# Interface edits to a nanobody against SdhE

The target was the FAD assembly factor SdhE from Alphaproteobacteria.

Target sequence: MSSLKETPEARRKRLLWRASHRGMREMDLLLGGFARTHLDRLTGSELDELEAIIGLPDRELMGWILGDHPVPQLQATATLKALLSFRP

Starting nanobody (numbered sequentially, not by an antibody scheme): QVQLVESGGGSVQAGGSLRLSCVASGDTSNIIVIGWFRQAPGKEREGVAALVLNLDYLYYADSVKGRFTVSLDNAKNTVYLQMNSLKPEDTALYYCAARLYSTVVSSNPQEDFYWGQGTQVTVSA

A model of the two together, with the target as the first chain:
């Protein structure tokens, strides 16, 4: 049924909610703030990149923020770089 | 481009204190994270304490919470690590490191990290 497919509007709303409800203040500020600021401007491929980032554990993201370990080349997208430099 | 110069390392007995300093110069207005890492022989480098400036957040590794304090003197572009109640396990080469905001779209965010040369901290029993 076509009514079971997620619309682009519903996708953006879901991603915003997930980005903003991490359970960790620092991640809520970073991911939630980034999503609130950028979601309406992201292309389909950038939305796919953001969704993948939102699906990562907070510990992994914090490790990249702090420089504890390198970002794997396949995950080092322009969207991730923008997120890591975001100022809420 | 940022240059980071550490100082304040040395030898101390367990229970003692040291204060490390890291002076930043160059494009310091673009720093978004600055802090301290350490590497003991035969171990991987680990984050110790950091100021996450874009989130107004102080990070401490569990092993140093309550003993170490990171702070910033904006007037001197200097980051400090006050290390109290030192243990032999704190023996390591301590690095200052900073991550910079980049306006260049790049596939490798690690290119935005800058590192000092390191300062040795040795804690004897």
């Amino acid at each position: 049924m076509s009514s079971l497919k997620e619309t682009p509007e519903a996708r953006r709303k879901r991603l915003l909610w997930r980005a903003s409800h991490r359970g960790m203040r620092e991640m809520d500020l970073l991911l939630g703030g980034f999503a609130r600021t950028h979601l309406d401007r992201l292309t389909g491929s950038e939305l796919d990149e953001l969704e993948a980032i939102i699906g990562l554990p907070d510990r992994e993201l914090m490790g990249w923020i702090l420089g504890d370990h390198p970002v794997p080349q396949l995950q080092a997208t322009a969207t991730l770089k923008a997120l890591l430099s975001f100022r809420p | 481009q940022v240059q980071l110069v550490e100082s304040g390392g040395g030898s101390v007995q367990a229970g003692g204190s040291l204060r490390l300093s890291c002076v930043a110069s160059g494009d310091t207005s673009n720093i978004i994270v600055i802090g301290w890492f350490r590497q003991a022989p035969g171990k991987e480098r680990e984050g110790v304490a950091a100021l996450v400036l874009n989130l107004d957040y102080l990070y401490y590794a569990d092993s140093v919470k309550g003993r170490f304090t990171v702070s910033l003197d904006n007037a001197k572009n200097t980051v400090y690590l006050q290390m109290n109640s030192l243990k032999p396990e704190d023996t390591a080469l301590y690095y200052c490191a900073a991550r910079l905001y980049s306006t260049v779209v790049s596939s490798n965010p690690q290119e935005d990290f800058y590192w000092g040369q390191g300062t040795q901290v040795t804690v004897s029993a």

All structures and binding changes were predicted by a model rather than measured.

Round 1. Given Arg99Lys + Val105Ile, predicted binding dropped far below that of the starting nanobody, which served as the template. In the binder's CDR3, Arg99 had hydrogen-bonded to the backbone of target Ile65 and Leu84, and Val105 had rested on target Ala78. The variant could not be placed reliably. Lysine keeps the charge but lacks the branched guanidinium group that can bridge separate carbonyls, a plausible cause that could not be separated from the second edit.

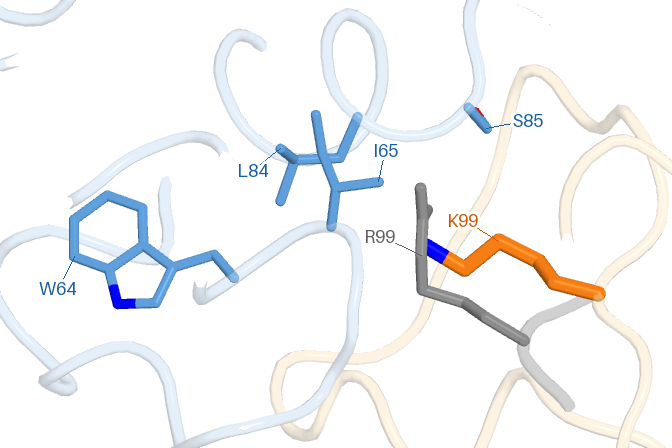
Arg99Lys, with the old side chain in gray, the new one in orange, and target Trp64, Ile65, Leu84 and Ser85 in blue. The close-ups each come from a single predicted structure, whose polar contacts are dashed; the text goes by what most predictions agree on, which may be fewer bonds.

Round 2. For Leu55Ile + Phe113Asn, the model expected binding to fall sharply. Binder Leu55 in CDR2 had lain against target Leu30 and Pro88, while Phe113 in CDR3 had covered target Leu66 and Gly67. No dependable pose emerged. Branching closer to the backbone at position 55, replacing a ring with a small polar amide at 113, or both may have spoiled this nonpolar packing.

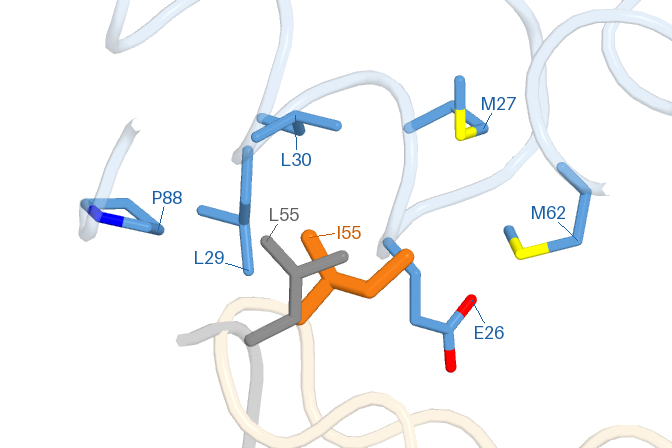
Leu55Ile with target Glu26, Leu29, Leu30 and Pro88.

Round 3. Ile32Thr + Tyr59Trp gave what was predicted to be a worse binder. Ile32 in CDR1 had contacted target Ser85, and Tyr59 in CDR2 had leaned on target Leu66. The new binding geometry was uncertain, so crowding by the larger indole and poorer packing by threonine remained only possibilities.

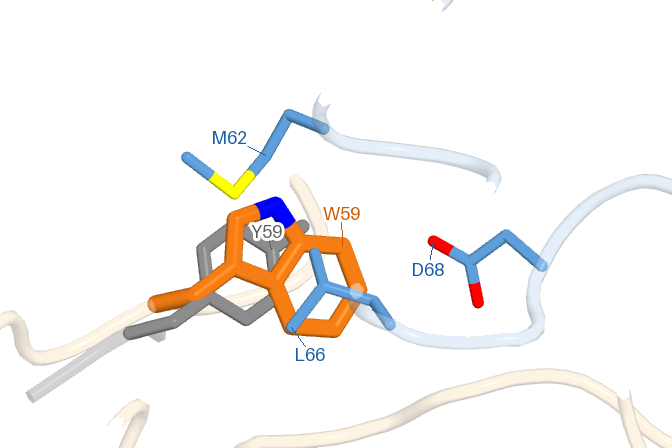
Tyr59Trp with target Met62, Leu66 and Asp68.

Round 4. With Ile32Leu, the binder ranked alongside the template in predicted binding. Where isoleucine had met target Ser85, leucine only grazed target Leu84, and the pose shifted. Binder Ser29 and Asn30 gained hydrogen bonds to target Arg87, and binder Val33 reached target Ile65. Framework contacts with target Gly67 and Asp68 disappeared, as did the packing of binder Asn54 against target Arg87. Gains and losses apparently balanced, and the edit was not kept.

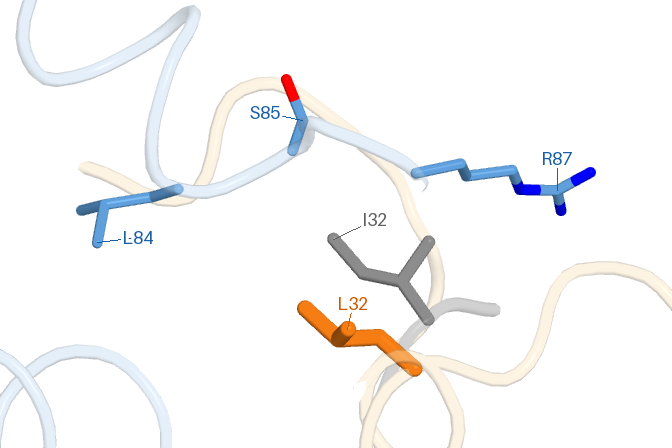
Ile32Leu with target Leu84, Ser85 and Arg87.

Round 5. When Val52Ile + Asn108Glu was modeled, the complex was destabilized. Both positions had been marginal, with Val52 in CDR2 brushing target Ile65 and Leu66, and Asn108 in CDR3 brushing target Gln73, Ala76 and Lys81. The variant had no trustworthy pose, and these faint contacts did not explain the loss.

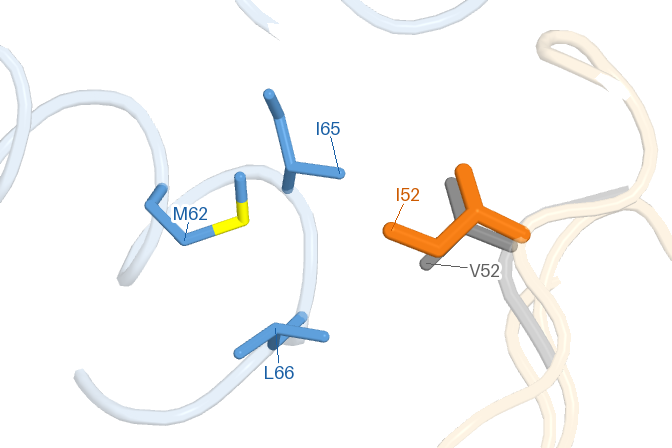
Val52Ile with target Met62, Ile65 and Leu66.

Round 6. Here Thr28Ile + Tyr57Phe kept predicted binding steady, and the template was unchanged. Position 28 in CDR1 made no lasting target contact in either form. In CDR2, Phe57 preserved the tyrosine's packing against target Glu26 and also touched target Met62, suggesting that the hydroxyl contributed little.

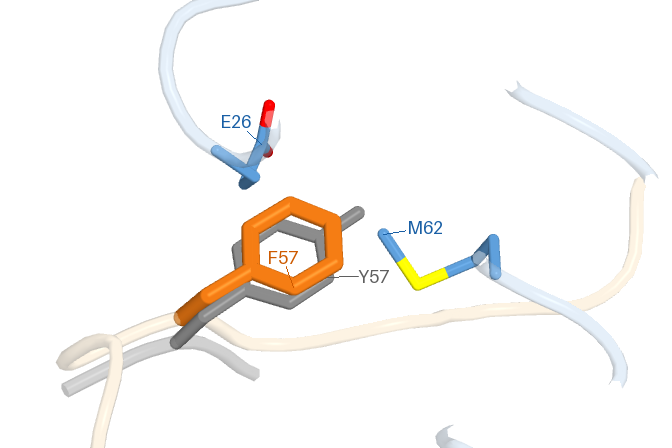
Tyr57Phe with target Glu26 and Met62.

Round 7. Given Leu55Phe + Tyr59Asn, computed binding dropped. The template had set binder Leu55 against target Leu30 and Pro88, and binder Tyr59 against target Leu66, but the model settled on no clear arrangement for the variant. Phenylalanine may have been too bulky for the first site, or asparagine too short and polar for the second.

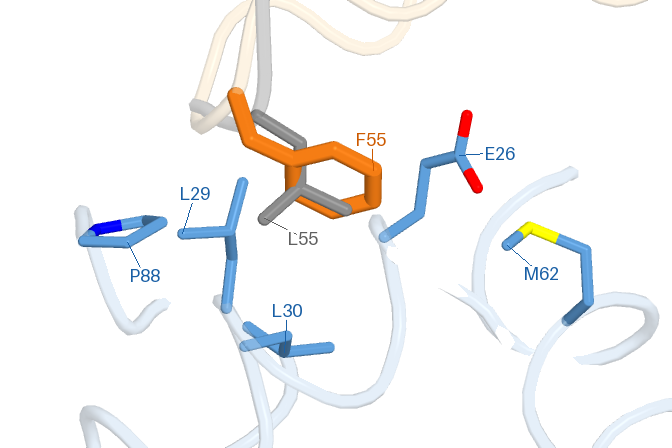
Leu55Phe with target Glu26, Leu29, Leu30, Met62 and Pro88.

Round 8. For Tyr59His, the model expected binding to rise greatly, and this variant became the template. Binder His59 still packed against target Leu66. Elsewhere, binder Ser107 gained a backbone hydrogen bond to target Lys81, while framework Gly47 lost its bond to target Asp68. The smaller ring may have let the binder seat better, although the contacts did not account for so large a gain.

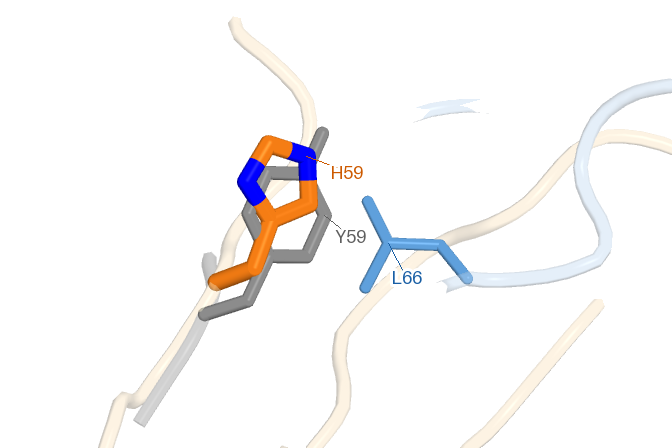
Tyr59His with target Leu66.

Round 9. Asp56Arg + Tyr57Gly was predicted to be a neutral change and was not retained. In CDR2, Asp56 had only skimmed target Arg25. Arg56 formed a backbone hydrogen bond to it but brought positive charges together. Gly57 gave up the tyrosine's packing against target Glu26 and Met62, and binder His59 now packed against and hydrogen-bonded to that glutamate. Binder Ile32 also reached target Arg87, but Arg99 lost its bonds to the target backbone, which may have offset the gains.

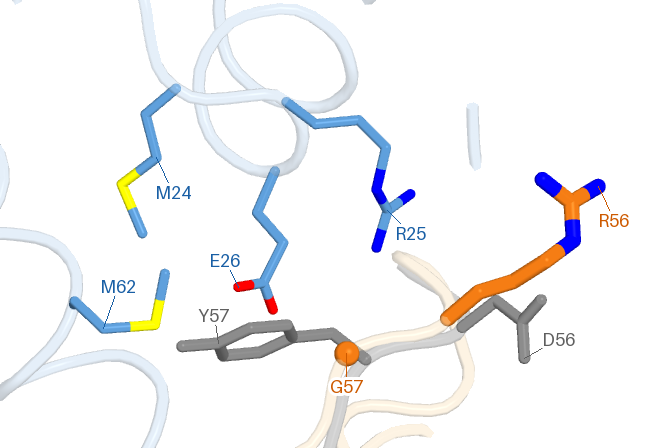
Asp56Arg + Tyr57Gly with target Met24, Arg25, Glu26 and Met62.

Round 10. With Asp56Arg alone, the binder ranked below the template in predicted binding. Like the aspartate, Arg56 made only glancing contact with target Arg25. Binder Pro109 gained packing against target Ala76, while binder Ser107 lost its backbone bond to target Lys81. Exchanging a negative charge for a positive one near an arginine was probably unfavorable. The comparison also implied that Tyr57Gly had compensated in round 9.

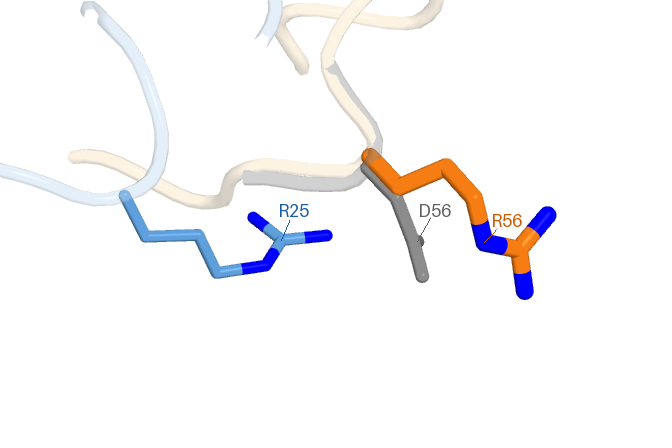
Asp56Arg with target Arg25.

Round 11. When Val104Asp + Val105Trp was modeled, the stability of the complex was essentially unaffected, and the template stood. In CDR3, Asp104 replaced a faint contact with target Lys81 by a backbone hydrogen bond. Trp105 lay against target Lys81 and Ala82, whereas valine had met target Ala78. This edge of the interface seemed to accommodate added charge and bulk without net benefit.

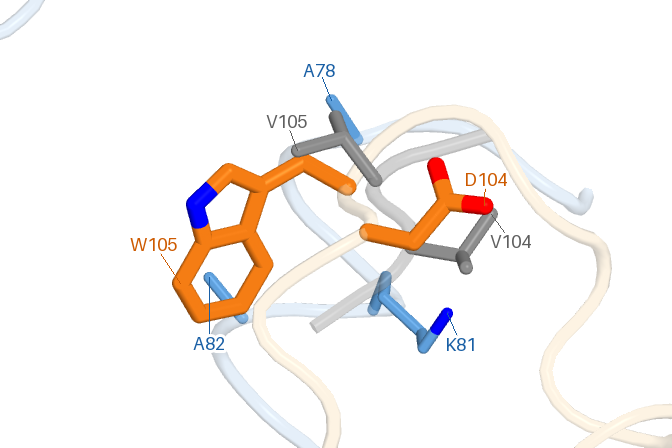
Val104Asp + Val105Trp with target Ala78, Lys81 and Ala82.

Round 12. Here Tyr57Gly + Ser107Gly raised predicted binding, and both edits entered the template. As in round 9, removal of the ring at position 57 was accompanied by binder His59 packing against and hydrogen-bonding to target Glu26. In CDR3, Gly107 traded the serine's hydrogen bonds with target Lys81 for a backbone-to-backbone bond with target Val71. Binder Asn54 gained contact with target Pro88, while binder Arg99 and Pro109 lost packing against target Leu84, and the proline also against target Val71. Glycine's small size and flexibility may have let both loops resettle, but the share due to each edit was unresolved.

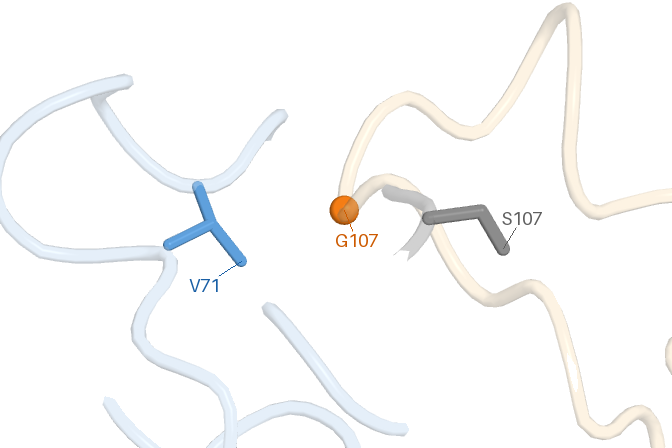
Ser107Gly with target Val71, the old binder superimposed on the new pose.

Round 13. Given Ser106Thr + Gly107Val, modeled binding dropped. The light contacts of binder position 106 moved from target Ala76 and Lys81 to target Val71, with which Val107 kept the backbone bond. Binder Arg99 exchanged its bond to the backbone of target Leu84 for one to target Trp64, and binder Gln110 bonded to the backbone of target Gly67. Adjacent beta-branched residues may have constrained the loop and displaced the arginine.

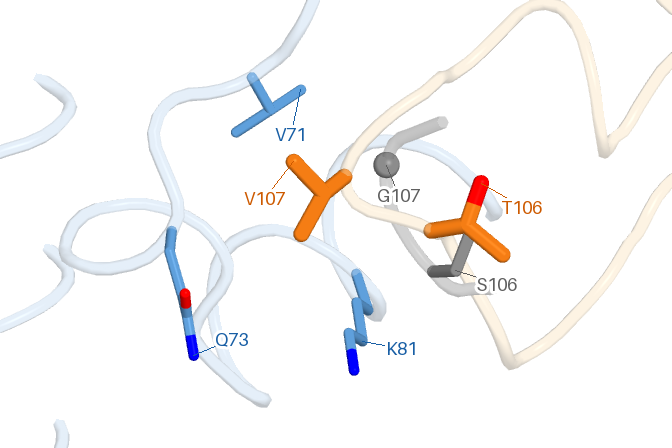
Ser106Thr + Gly107Val with target Val71, Gln73 and Lys81.

Round 14. For Gly57Asp, the model expected binding to fall steeply. Binder Gly57 had hardly met target Arg25 and Glu26, whereas aspartate pressed against the glutamate and brought negative charges together. Since the larger tyrosine and phenylalanine had been tolerated here in earlier designs, repulsion was a likelier cause than size.

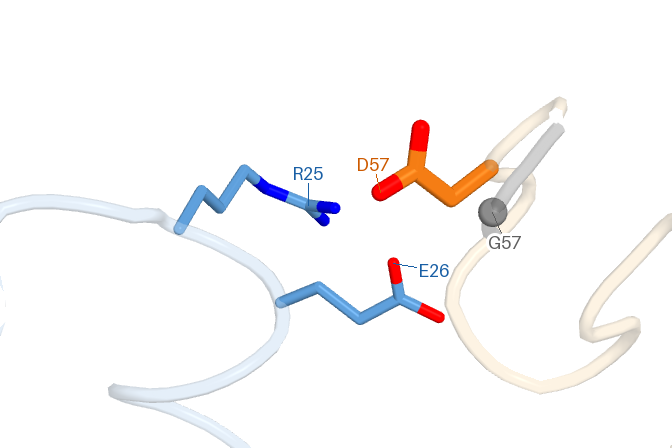
Gly57Asp with target Arg25 and Glu26.

Round 15. Leu55Gln + Phe113Leu yielded a far worse binder in the prediction. Binder Leu55 had made a backbone hydrogen bond to target Arg25 and nestled among target Glu26, Leu30 and Pro88, while binder Phe113 had covered target Leu66 and Gly67. The variant's placement was unreliable. Glutamine may have been too polar for its site, or leucine a poor substitute for a flat ring. As in round 2, the effects could not be separated.

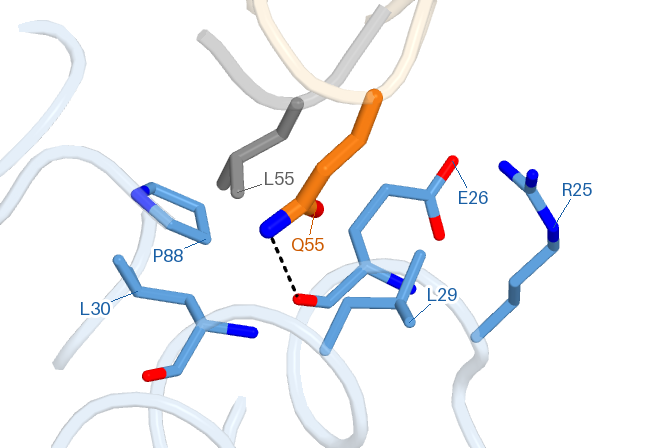
Leu55Gln with target Arg25, Glu26, Leu29, Leu30 and Pro88.

Round 16. With Leu53Ile + Val105Leu, the binder ranked above the template in predicted binding and replaced it. Position 53 in CDR2 had no persistent target contact before or after. Binder Leu105 kept the valine's packing against target Lys81 and Leu84 and added a backbone hydrogen bond to the lysine. Binder Val33 also came to rest on target Ile65 and Leu66. Leucine may have fitted the target helix better, though an indirect contribution from Ile53 could not be excluded.

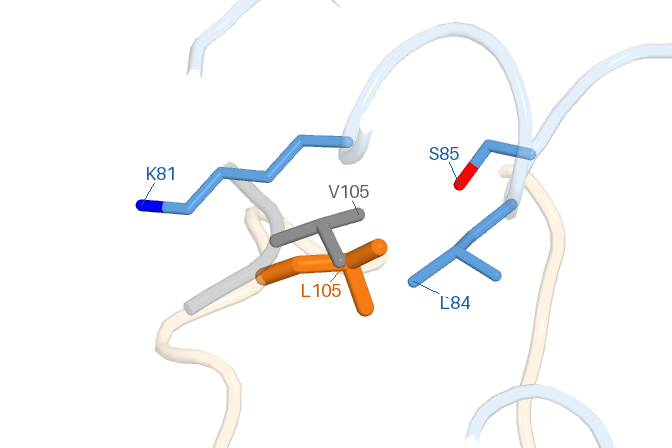
Val105Leu with target Lys81, Leu84 and Ser85.

Round 17. Here Arg99His lowered predicted binding severely and was discarded. Binder Arg99 had bridged the backbone of target Ile65 and Leu84, and without it the model found no convincing pose. Histidine was probably too short to span these groups. This isolated edit, consistent with the lysine result in round 1, suggested that the site needed both the reach and the hydrogen-bond donors of arginine.

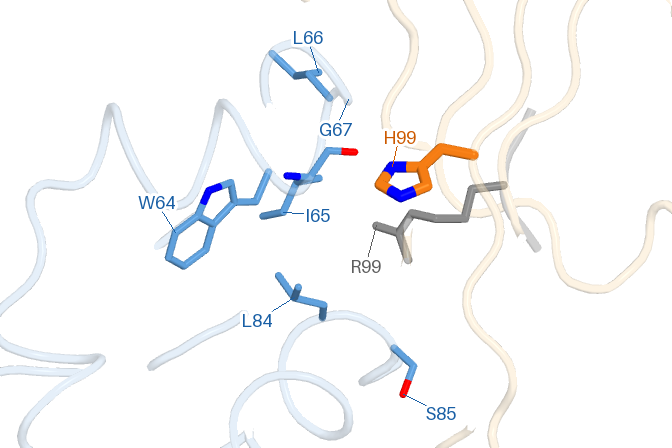
Arg99His with target Trp64, Ile65, Leu66, Gly67, Leu84 and Ser85.

The best design was that of round 16, which carried Leu53Ile + Tyr57Gly + Tyr59His + Val105Leu + Ser107Gly. It was predicted to bind far better than the starting nanobody, and its interface was modeled with confidence.

Final sequence: QVQLVESGGGSVQAGGSLRLSCVASGDTSNIIVIGWFRQAPGKEREGVAALVINLDGLHYADSVKGRFTVSLDNAKNTVYLQMNSLKPEDTALYYCAARLYSTVLSGNPQEDFYWGQGTQVTVSA

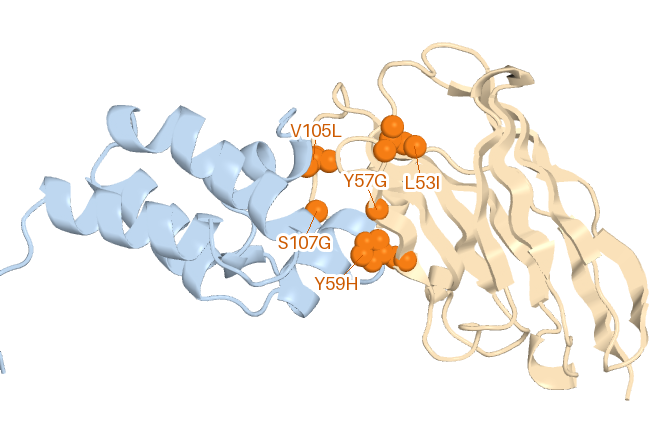
The whole final complex, with the target in pale blue, the binder in pale orange, and side chains that differ from the start as orange spheres.

Overall, the predictions favored a binder that hydrogen-bonded to the exposed backbone of SdhE and covered the surface around target Ile65, Leu66 and Gly67. The clearest preferences were for arginine at binder position 99, bridging target Ile65 and Leu84, and histidine at 59, set against target Glu26, Met62 and Leu66. Evidence from paired edits supported keeping binder Leu55 against target Glu26 and Leu29, and binder Phe113 over target Leu66 and Gly67. It also favored leucine at 105 beside target Lys81 and Leu84, together with Ile53 in the binder, and glycine at both 57 and 107. The predictions disfavored replacing binder Arg99, placing an acid at 57 near target Glu26, and placing arginine at 56 near target Arg25. Less certainly, they also disfavored polar side chains at binder positions 55 and 113 and a beta-branched pair at 106 and 107.